# Fitting an antibody to a DUF3298 and DUF4163 domain-containing protein

The surface this antibody covers is mostly loop, with acidic side chains, small hydrophobic patches and exposed backbone. It belongs to a DUF3298 and DUF4163 domain-containing protein from Acetobacterium wieringae. All structures and binding effects here are computed, and only experiments could confirm them.

Target sequence: MTYNNNNIISVTQEQYRYSGGAHGNTTQTAHSFGTKTGDELLLGDLLAIPDNQISAKLTAEFQQLKNSDPRYSDIDLTAIASKLGANSPYYLTATGVCVFFNPYEVAYGAVGRVELIIPYTRTDLLVDVETLI

Starting antibody Fv: VH: QVQLVQSGAEVKKPGASVKVSCKASGYTFTDYGITWVRQAPGQGLEWMGWIDKLYDLINYAQRLQGRVTMTTDTSTSTAYMELRSLRSDDTAVYYCARSGLIKERGERGWLDPWGQGTLVTVSS VL: DIQMTQSPSSLSASVGDRVTITCRASQSIIKFLNWYQQKPGKAPKLLISAASKLQSGVPSRFSGSGSGTDFTLTISSLQPDDFATYYCQQARRSSYTFGQGTKLEIK

Co-folded model of the target and the binder:
């Protein structure tokens, strides 16, 4: 899954890994780069909040998601808070920044990948991503 | 003319606190952040932290966490920096500066203009 | 925190010389690097933002370049008014750490 505007490209990669069950596990990695210089952009670069507040602010967004999306009613907010930071995985979509956790990182069972989309209209959370670089 | 005017020099004993003021004029105070920087005698510049009232954000340098408080009073266009539990190595000139907002990513974190500086001397 | 290292720590030069001062970041700061000039007894003055953007009122003999971890400030033809201490400062995210400074003295 990729995103490209004139300034930033976002690339995802999936990796299948078998670890002894009936099925393996597919994990996703994601990276985003400035198209002019090739510099990697971290989640913290896209957020309009200091690094030491990222976990608290984004955990609140995951709590809203837990409350509103039946798929995610059982996500583990403590695990989420402990893993969120400026280097947390994300990719860009047409409508927003997608912050994600791979299967089993923050939920049990067949929840799969846990994804939060922060719309580009959330100017309380995001910088102007199109003019960042 | 954009201007930042700081309070006068202070002499303090170890263990005391100091609160330095920084009065802004010539611009809309809430459109920019305020950054505090100190400079010990004969030494370089040390970033202390910033306050961005527009987004209700504050960030302190890690080595000053727990000892520093930065506040603003928008009705008087004044920023304040308070440093507690003073030690002799806190002797420095303390500057405030108008800073670009965190959301100004193309030219982020520039500091212009600076206040005139406030000498704080900590001695027994 | 991102550490900023300037080189050299001090430099002697003559009027008319071309001077370069370097600044190295401990990790990539992309182009989020500002340069300041400070004269004795005075507050610092912003010269360059975003690695290369010359501030209004700053003479065109000053220029900045670089991205990633390595940055330079160049004075193409040194003038008497340019003898000062120069600082770089990173601003990639929420901290604004400074280099240790480079003192430029008249030879």
């Amino acid at each position: 899954m990729t995103y490209n505007n004139n300034n930033i490209i976002s690339v995802t990669q999936e990796q299948y890994r078998y670890s002894g069950g009936a099925h393996g596990n597919t994990t996703q990695t994601a990276h985003s780069f400035g198209t002019k210089t090739g510099d990697e952009l971290l989640l913290g670069d896209l957020l309009a909040i200091p690094d030491n507040q990222i976990s608290a602010k984004l955990t609140a967004e995951f709590q809203q998601l837990k409350n509103s999306d039946p798929r995610y009613s059982d996500i583990d907010l403590t695990a989420i808070a402990s893993k969120l930071g400026a280097n947390s995985p994300y990719y860009l979509t047409a409508t927003g920044v997608c912050v994600f956790f791979n299967p089993y990182e923050v939920a049990y069972g067949a929840v799969g990948r846990v994804e939060l989309i922060i719309p580009y209209t959330r100017t309380d959370l995001l910088v102007d991503v199109e003019t960042l670089i | 003319q954009v201007q930042l005017v700081q309070s006068g020099a202070e002499v303090k004993k170890p263990g005391a606190s100091v609160k330095v003021s920084c009065k802004a004029s010539g611009y809309t105070f809430t459109d920019y952040g305020i950054t505090w920087v100190r400079q010990a005698p004969g030494q370089g510049l040390e970033w202390m932290g910033w306050i961005d009232k527009l987004y209700d954000l504050i960030n302190y340098a890690q080595r000053l966490q727990g000892r520093v408080t930065m506040t603003t009073d928008t009705s008087t266009s004044t920023a304040y920096m308070e440093l507690r539990s003073l030690r002799s190595d806190d002797t420095a000139v303390y500057y405030c500066a108008r800073s670009g907002l965190i959301k100004e990513r193309g030219e982020r974190g520039w500091l212009d203009p600076w206040g005139q500086g406030t000498l704080v001397t900590v001695s027994s | 925190d991102i550490q900023m290292t300037q080189s050299p720590s001090s430099l002697s030069a003559s009027v008319g010389d071309r001077v370069t001062i370097t600044c190295r970041a401990s990790q990539s700061i992309i182009k989020f690097l500002n340069w300041y000039q400070q004269k004795p007894g005075k507050a610092p003055k912003l010269l360059i933002s975003a690695a290369s953007k010359l501030q209004s009122g700053v003479p065109s003999r000053f220029s900045g370049s670089g991205s990633g971890t390595d940055f330079t400030l160049t004075i193409s033809s040194l003038q008497p008014d340019d003898f000062a201490t120069y600082y770089c400062q990173q601003a990639r995210r929420s901290s604004y750490t400074f280099g240790q400074g480079t003192k430029l003295e008249i030879k």

Antibody residues carry a VH or VL prefix and are numbered sequentially along each chain; unprefixed residues are the target's. Each candidate is built on the best design so far, called the reference, and compared with it.

1. Does VH Ile58Val/VL Phe32Ser/VL Arg92Asp weaken predicted binding? At the start, VH Ile58 makes a backbone hydrogen bond to Gln53, VL Phe32 grazes Leu132, and VL Arg92 bonds to the Glu40 backbone and salt-bridges Asp45. Yes, it is far weaker, and no reliable pose emerges. An acid facing Asp45 may be repelled, though the other swaps could contribute.

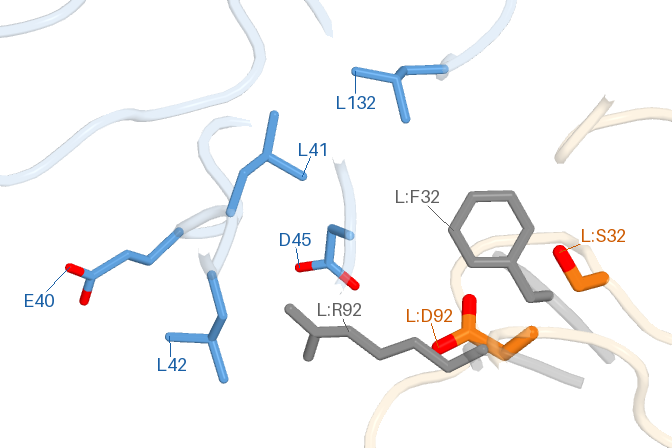
VL Arg92Asp/VL Phe32Ser near Glu40, Asp45 and Leu132, with old side chains gray, new ones orange and target residues blue. The close-ups each come from a single predicted structure, whose polar contacts are dashed; some don't hold up in repeat predictions, and the text doesn't count them.

2. Is VH Lys103Arg/VH Arg105Ala a downgrade? VH Lys103 touches Ala48 and bonds to the backbones of Thr123 and Leu126; VH Arg105 bonds to the Leu47 backbone and lies against Val127 and Leu132. No, it is a predicted upgrade and becomes the reference. VH Arg103 rests on Ala48 and Val127, and VH Ala105 on Thr131 and Leu132. The loop may fit this largely hydrophobic patch better, but neither swap is tested alone.

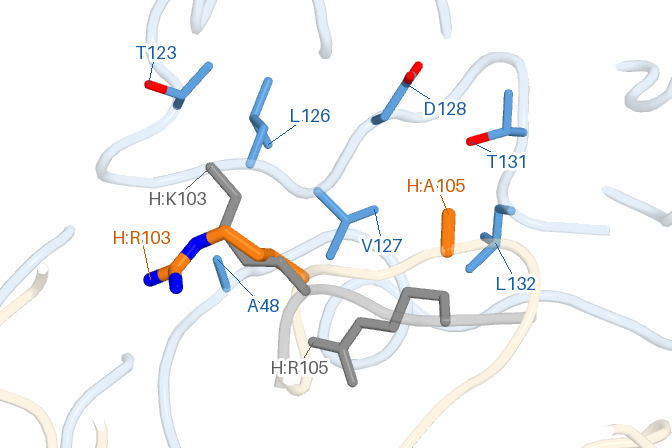
VH Lys103Arg/VH Arg105Ala beside Ala48, Val127, Thr131 and Leu132.

3. With VH Leu57Met/VL Arg92Met/VL Ser94Asp, does modelled binding drop? VH Leu57 and VL Ser94 touch Pro50, while VL Arg92 holds Glu40 and Asp45. Yes, it drops sharply. VH Met57 reaches Ile49, Pro50 and Lys57, but VL Met92 only brushes Asp45. VL Asp94 touches Pro50 and bonds to the Asp51 backbone, putting acid beside acid. That repulsion and the lost salt bridge probably outweigh the added packing.

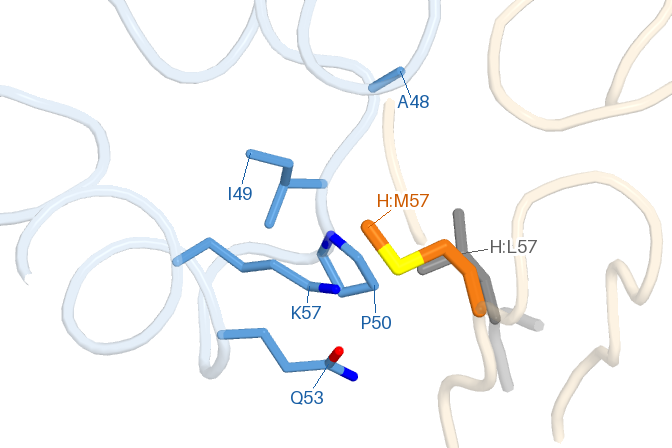
VH Leu57Met beside Ile49, Pro50 and Lys57.

4. Does VH Tyr55Leu/VH Arg103Tyr make a weaker binder? VH Tyr55 lies against Asp124, and VH Arg103 against Ala48 and Val127. Yes, it is predicted to be weaker. VH Leu55 only skims Ala48, Thr123 and Asp124, and VH Tyr103 keeps just Val127. Thinner packing at either position may be responsible.

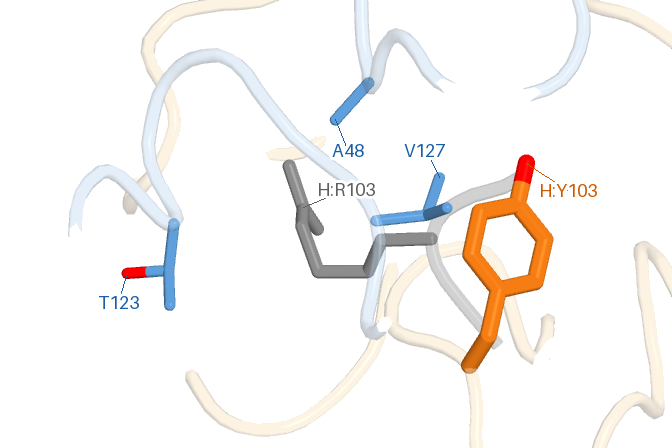
VH Arg103Tyr beside Ala48, Thr123 and Val127.

5. Should VH Ile102Tyr, which replaces a side chain resting on Ala48, count as a downgrade? No, it is a computed upgrade and the new reference. The tyrosine spans Ala48, Ile49 and Pro50. VL Arg93 and VL Ser94 gain contacts with Asp51, although VH Arg108 loses its bond to the Asp45 backbone. The broad ring likely covers this nonpolar stretch better.

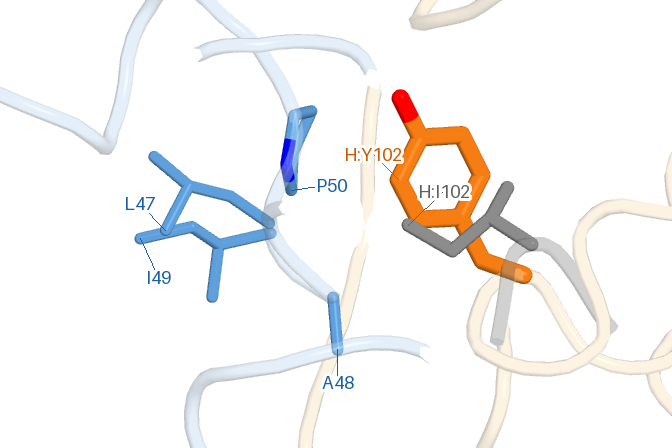
VH Ile102Tyr beside Ala48, Ile49 and Pro50.

6. Consider VH Tyr102Asp/VL Lys31Arg/VL Ser94Lys: does binding fall? VH Tyr102 covers Ala48 through Pro50, VL Lys31 grazes Ile133, and VL Ser94 hydrogen-bonds to Asp51. Yes, predicted binding falls. VH Asp102 only brushes Val127 and Asp128. VL Arg31 meets Ile133, while VL Lys94 covers Ala48 through Pro50 and bonds to the Gly44 and Leu47 backbones. These gains apparently cannot replace the ring and the Asp51 bonds.

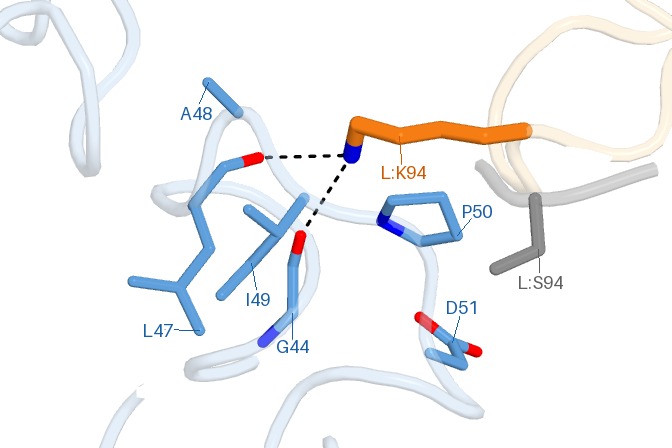
VL Ser94Lys beside Gly44, Leu47, Pro50 and Asp51.

7. Does VH Tyr102Ile/VL Arg92Asn/VL Ser94Thr weaken binding? The outgoing residues respectively cover Ala48 through Pro50, hold Glu40 and Asp45, and bond to Asp51. Yes, computed binding is far weaker. With no dependable pose, new contacts are unknown. Undoing the favorable tyrosine swap while removing a salt bridge is a plausible cause.

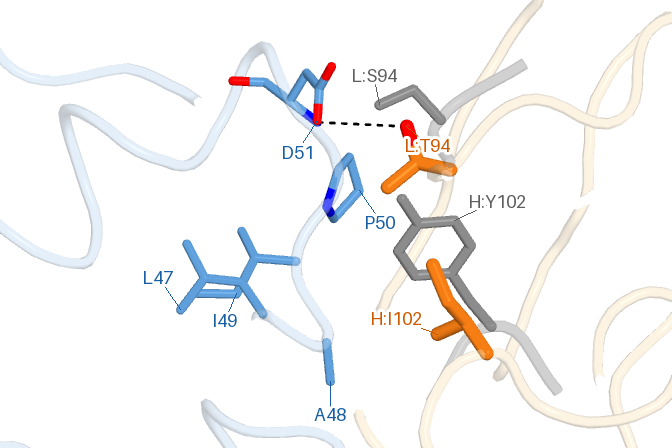
VL Ser94Thr/VH Tyr102Ile near Ala48, Pro50 and Asp51.

8. Is VH Tyr102Phe a step down from the tyrosine lying across Ala48, Ile49 and Pro50? Yes, it is a predicted downgrade. Phenylalanine covers the same residues, but VL Arg93 loses packing against Asp45 and Asp51, and VL Ser94 loses a bond to Asp51. The hydroxyl may help position the neighboring loop, though the ring's own contacts do not explain the difference.

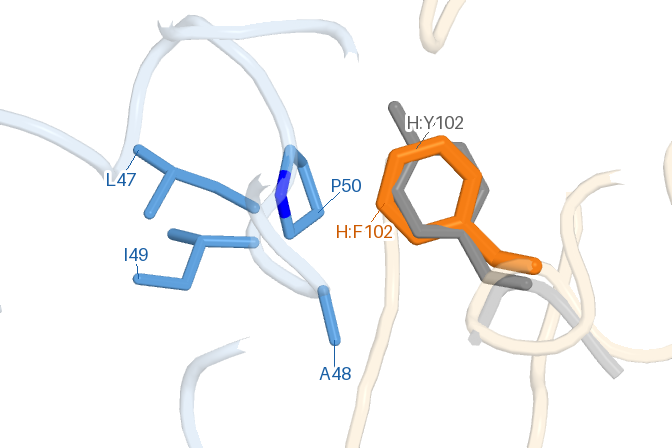
VH Tyr102Phe beside Ala48, Ile49 and Pro50.

9. Take VH Arg103Ile/VL Ile30Tyr: does binding drop? VH Arg103 now touches Thr123 and bonds to its backbone, and VL Ile30 rests on Asp39. Yes, modelled binding drops steeply. VH Ile103 touches Ala48. VL Tyr30 meets Asp39 and Leu41 and bonds to Asp45 and the Glu40 backbone, while VL Arg92 loses its Glu40 bond. The tyrosine may compete with that arginine, and losing the Thr123 bond may also hurt.

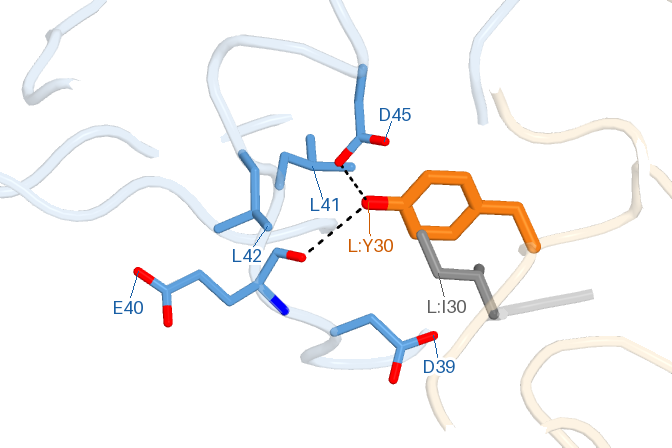
VL Ile30Tyr beside Asp39, Glu40, Leu41 and Asp45.

10. Does VH Arg108Asn/VL Ser28Asp/VL Ile30Thr give a weaker binder? VH Arg108 skims Leu47 and Val127, VL Ser28 grazes Asp39, and VL Ile30 sits against it. Yes, it is predicted to be much weaker, with no trustworthy pose. Removing a positive charge and adding a negative one probably suits this acidic surface poorly.

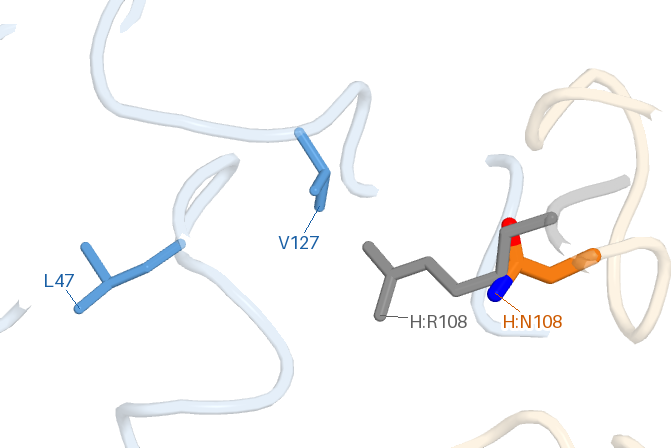
VH Arg108Asn laid onto the reference pose, near Leu47 and Val127.

11. Would VH Tyr102Met/VL Arg93Trp be a downgrade? VH Tyr102 spans Ala48 through Pro50, while VL Arg93 touches Gly44 and salt-bridges Asp45 and Asp51. Yes, a large one is predicted. VH Met102 keeps Ile49 and Pro50, and VL Trp93 leans on Leu42 and Asp51. The lost salt bridges likely matter, as may the missing tyrosine and a lost bond from VL Ser94 to Asp51.

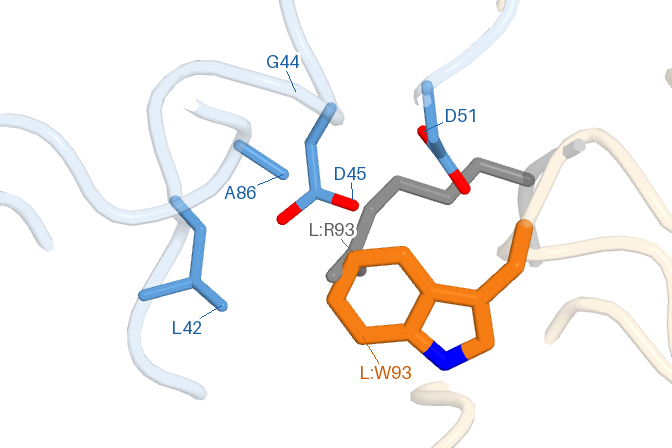
VL Arg93Trp beside Leu42, Asp45 and Asp51.

12. With VH Ala105Ser/VL Arg93Gln, does binding decline? VH Ala105 now touches Val127 and Leu132, and VL Arg93 pairs with Asp45 and Asp51. Yes, computed binding declines. VH Ser105 keeps Leu132 and bonds to the Asp128 backbone, but VL Gln93 scarcely reaches Asp51, and VL Ser94 loses contacts there. A neutral amide seems a poor substitute for the charge.

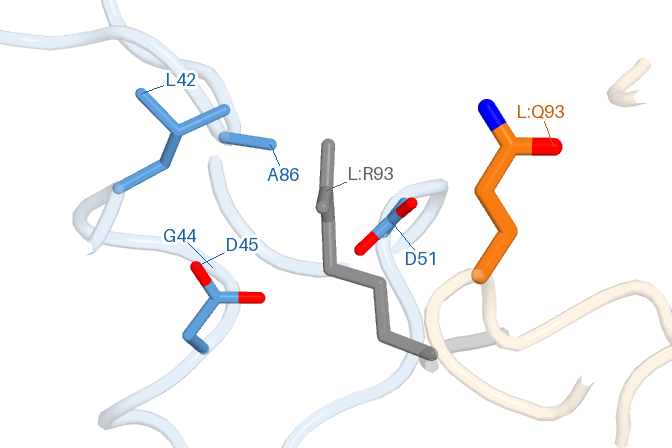
VL Arg93Gln beside Gly44, Asp45 and Asp51.

13. Does VH Tyr102Glu/VH Arg103Trp/VL Ile30Phe weaken the binder? The old residues contact Ala48 through Pro50, Thr123 and Asp39, respectively. Yes, expected binding is far weaker. VH Glu102 keeps only Ala48, VH Trp103 bonds backbone to backbone with Asp128, and VL Phe30 touches Asp39, Leu41 and Ile133. Trading the tyrosine and a positive charge for an acid and a bulky ring may cost more than the new contacts return.

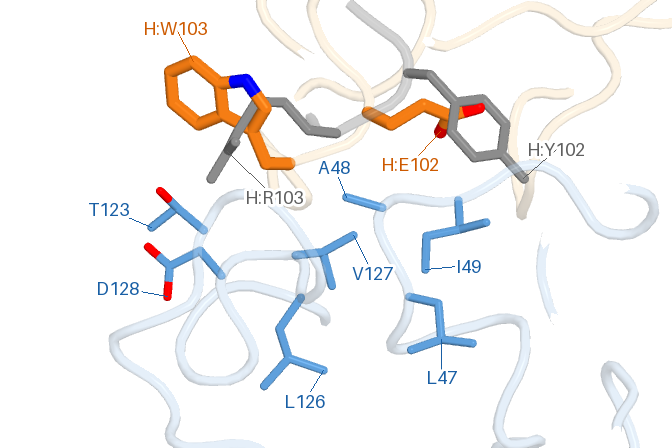
VH Arg103Trp/VH Tyr102Glu near Ala48, Thr123 and Asp128.

14. Is VH Leu57Phe a downgrade? The leucine now only skims Ala48, Ile49, Pro50 and Gln53. No, the prediction is essentially a lateral move, and the reference stays. The ring settles against Pro50 and Gln53, nearby backbone bonds rearrange, and VH Asn59 leaves Pro50. Gains and losses appear to cancel.

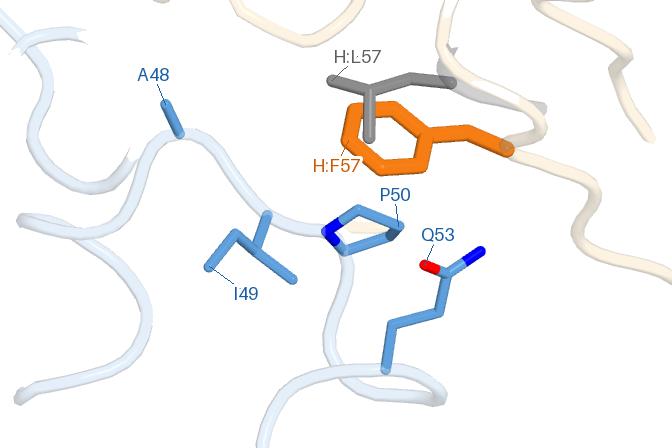
VH Leu57Phe beside Pro50 and Gln53.

15. Consider VH Leu57Phe/VH Ala105Arg/VH Gly106Gln: does binding drop? VH Leu57 skims the Pro50 region, VH Ala105 touches Val127 and Leu132, and VH Gly106 grazes Thr131. No, predicted binding climbs, and this becomes the reference. VH Phe57 covers Ile49, Pro50 and Gln53, VH Arg105 keeps Val127 and Leu132, and VH Gln106 bonds to the Thr131 backbone. Since the phenylalanine alone changes little, the gain probably needs one or both of the other swaps, perhaps through that new bond.

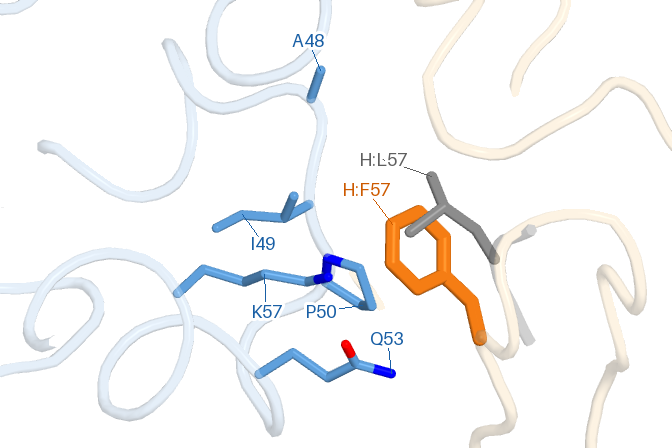
VH Leu57Phe beside Ile49, Pro50, Gln53 and Lys57.

16. Should VH Asn59Thr/VH Arg105Ser/VL Phe32Tyr count as a downgrade? VH Asn59 bonds to Asn52, VH Arg105 lies on Val127 and Leu132, and VL Phe32 brushes Leu132 and Ile133. Yes, it is a predicted downgrade. VH Thr59 loses the bond, VH Ser105 keeps only Val127, and VL Tyr32 stays peripheral. Those losses likely outweigh a bond gained between VL Ser94 and Asp51.

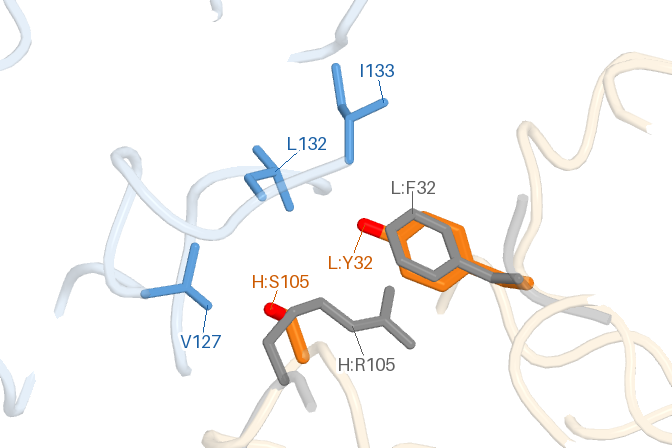
VH Arg105Ser/VL Phe32Tyr near Val127, Leu132 and Ile133.

The best design is candidate 15, predicted to bind far better than the start. It carries VH Leu57Phe/VH Ile102Tyr/VH Lys103Arg/VH Gly106Gln, with VH Arg105 restored and VL unchanged.

Final sequence: VH: QVQLVQSGAEVKKPGASVKVSCKASGYTFTDYGITWVRQAPGQGLEWMGWIDKLYDFINYAQRLQGRVTMTTDTSTSTAYMELRSLRSDDTAVYYCARSGLYRERQERGWLDPWGQGTLVTVSS VL: DIQMTQSPSSLSASVGDRVTITCRASQSIIKFLNWYQQKPGKAPKLLISAASKLQSGVPSRFSGSGSGTDFTLTISSLQPDDFATYYCQQARRSSYTFGQGTKLEIK

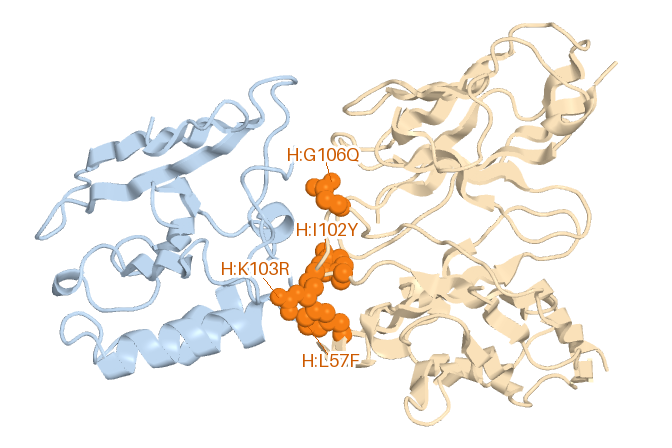
The final complex, with the target pale blue, the antibody pale orange and side chains that differ from the start as orange spheres.

The predictions favor positive charge facing Asp45 and Asp51, supplied by VL Arg92 and VL Arg93. Every candidate replacing either fares worse, though always alongside other swaps. Across Ala48 through Pro50 they favor VH Tyr102, which beats both isoleucine and phenylalanine in direct comparisons.

Around that core, with less direct evidence, they favor hydrogen-bonding side chains: VH Arg103 and VH Gln106 for the Thr123 and Thr131 backbones, VH Asn59 for Asn52, and the small VL Ser94 for Asp51. VH position 57 accepts leucine or phenylalanine, and either alanine or arginine at VH position 105 can cover Leu132.

They argue against adding acids near this acidic surface, and against giving up salt bridges or backbone bonds for extra bulk, even when the larger side chain touches more of the target.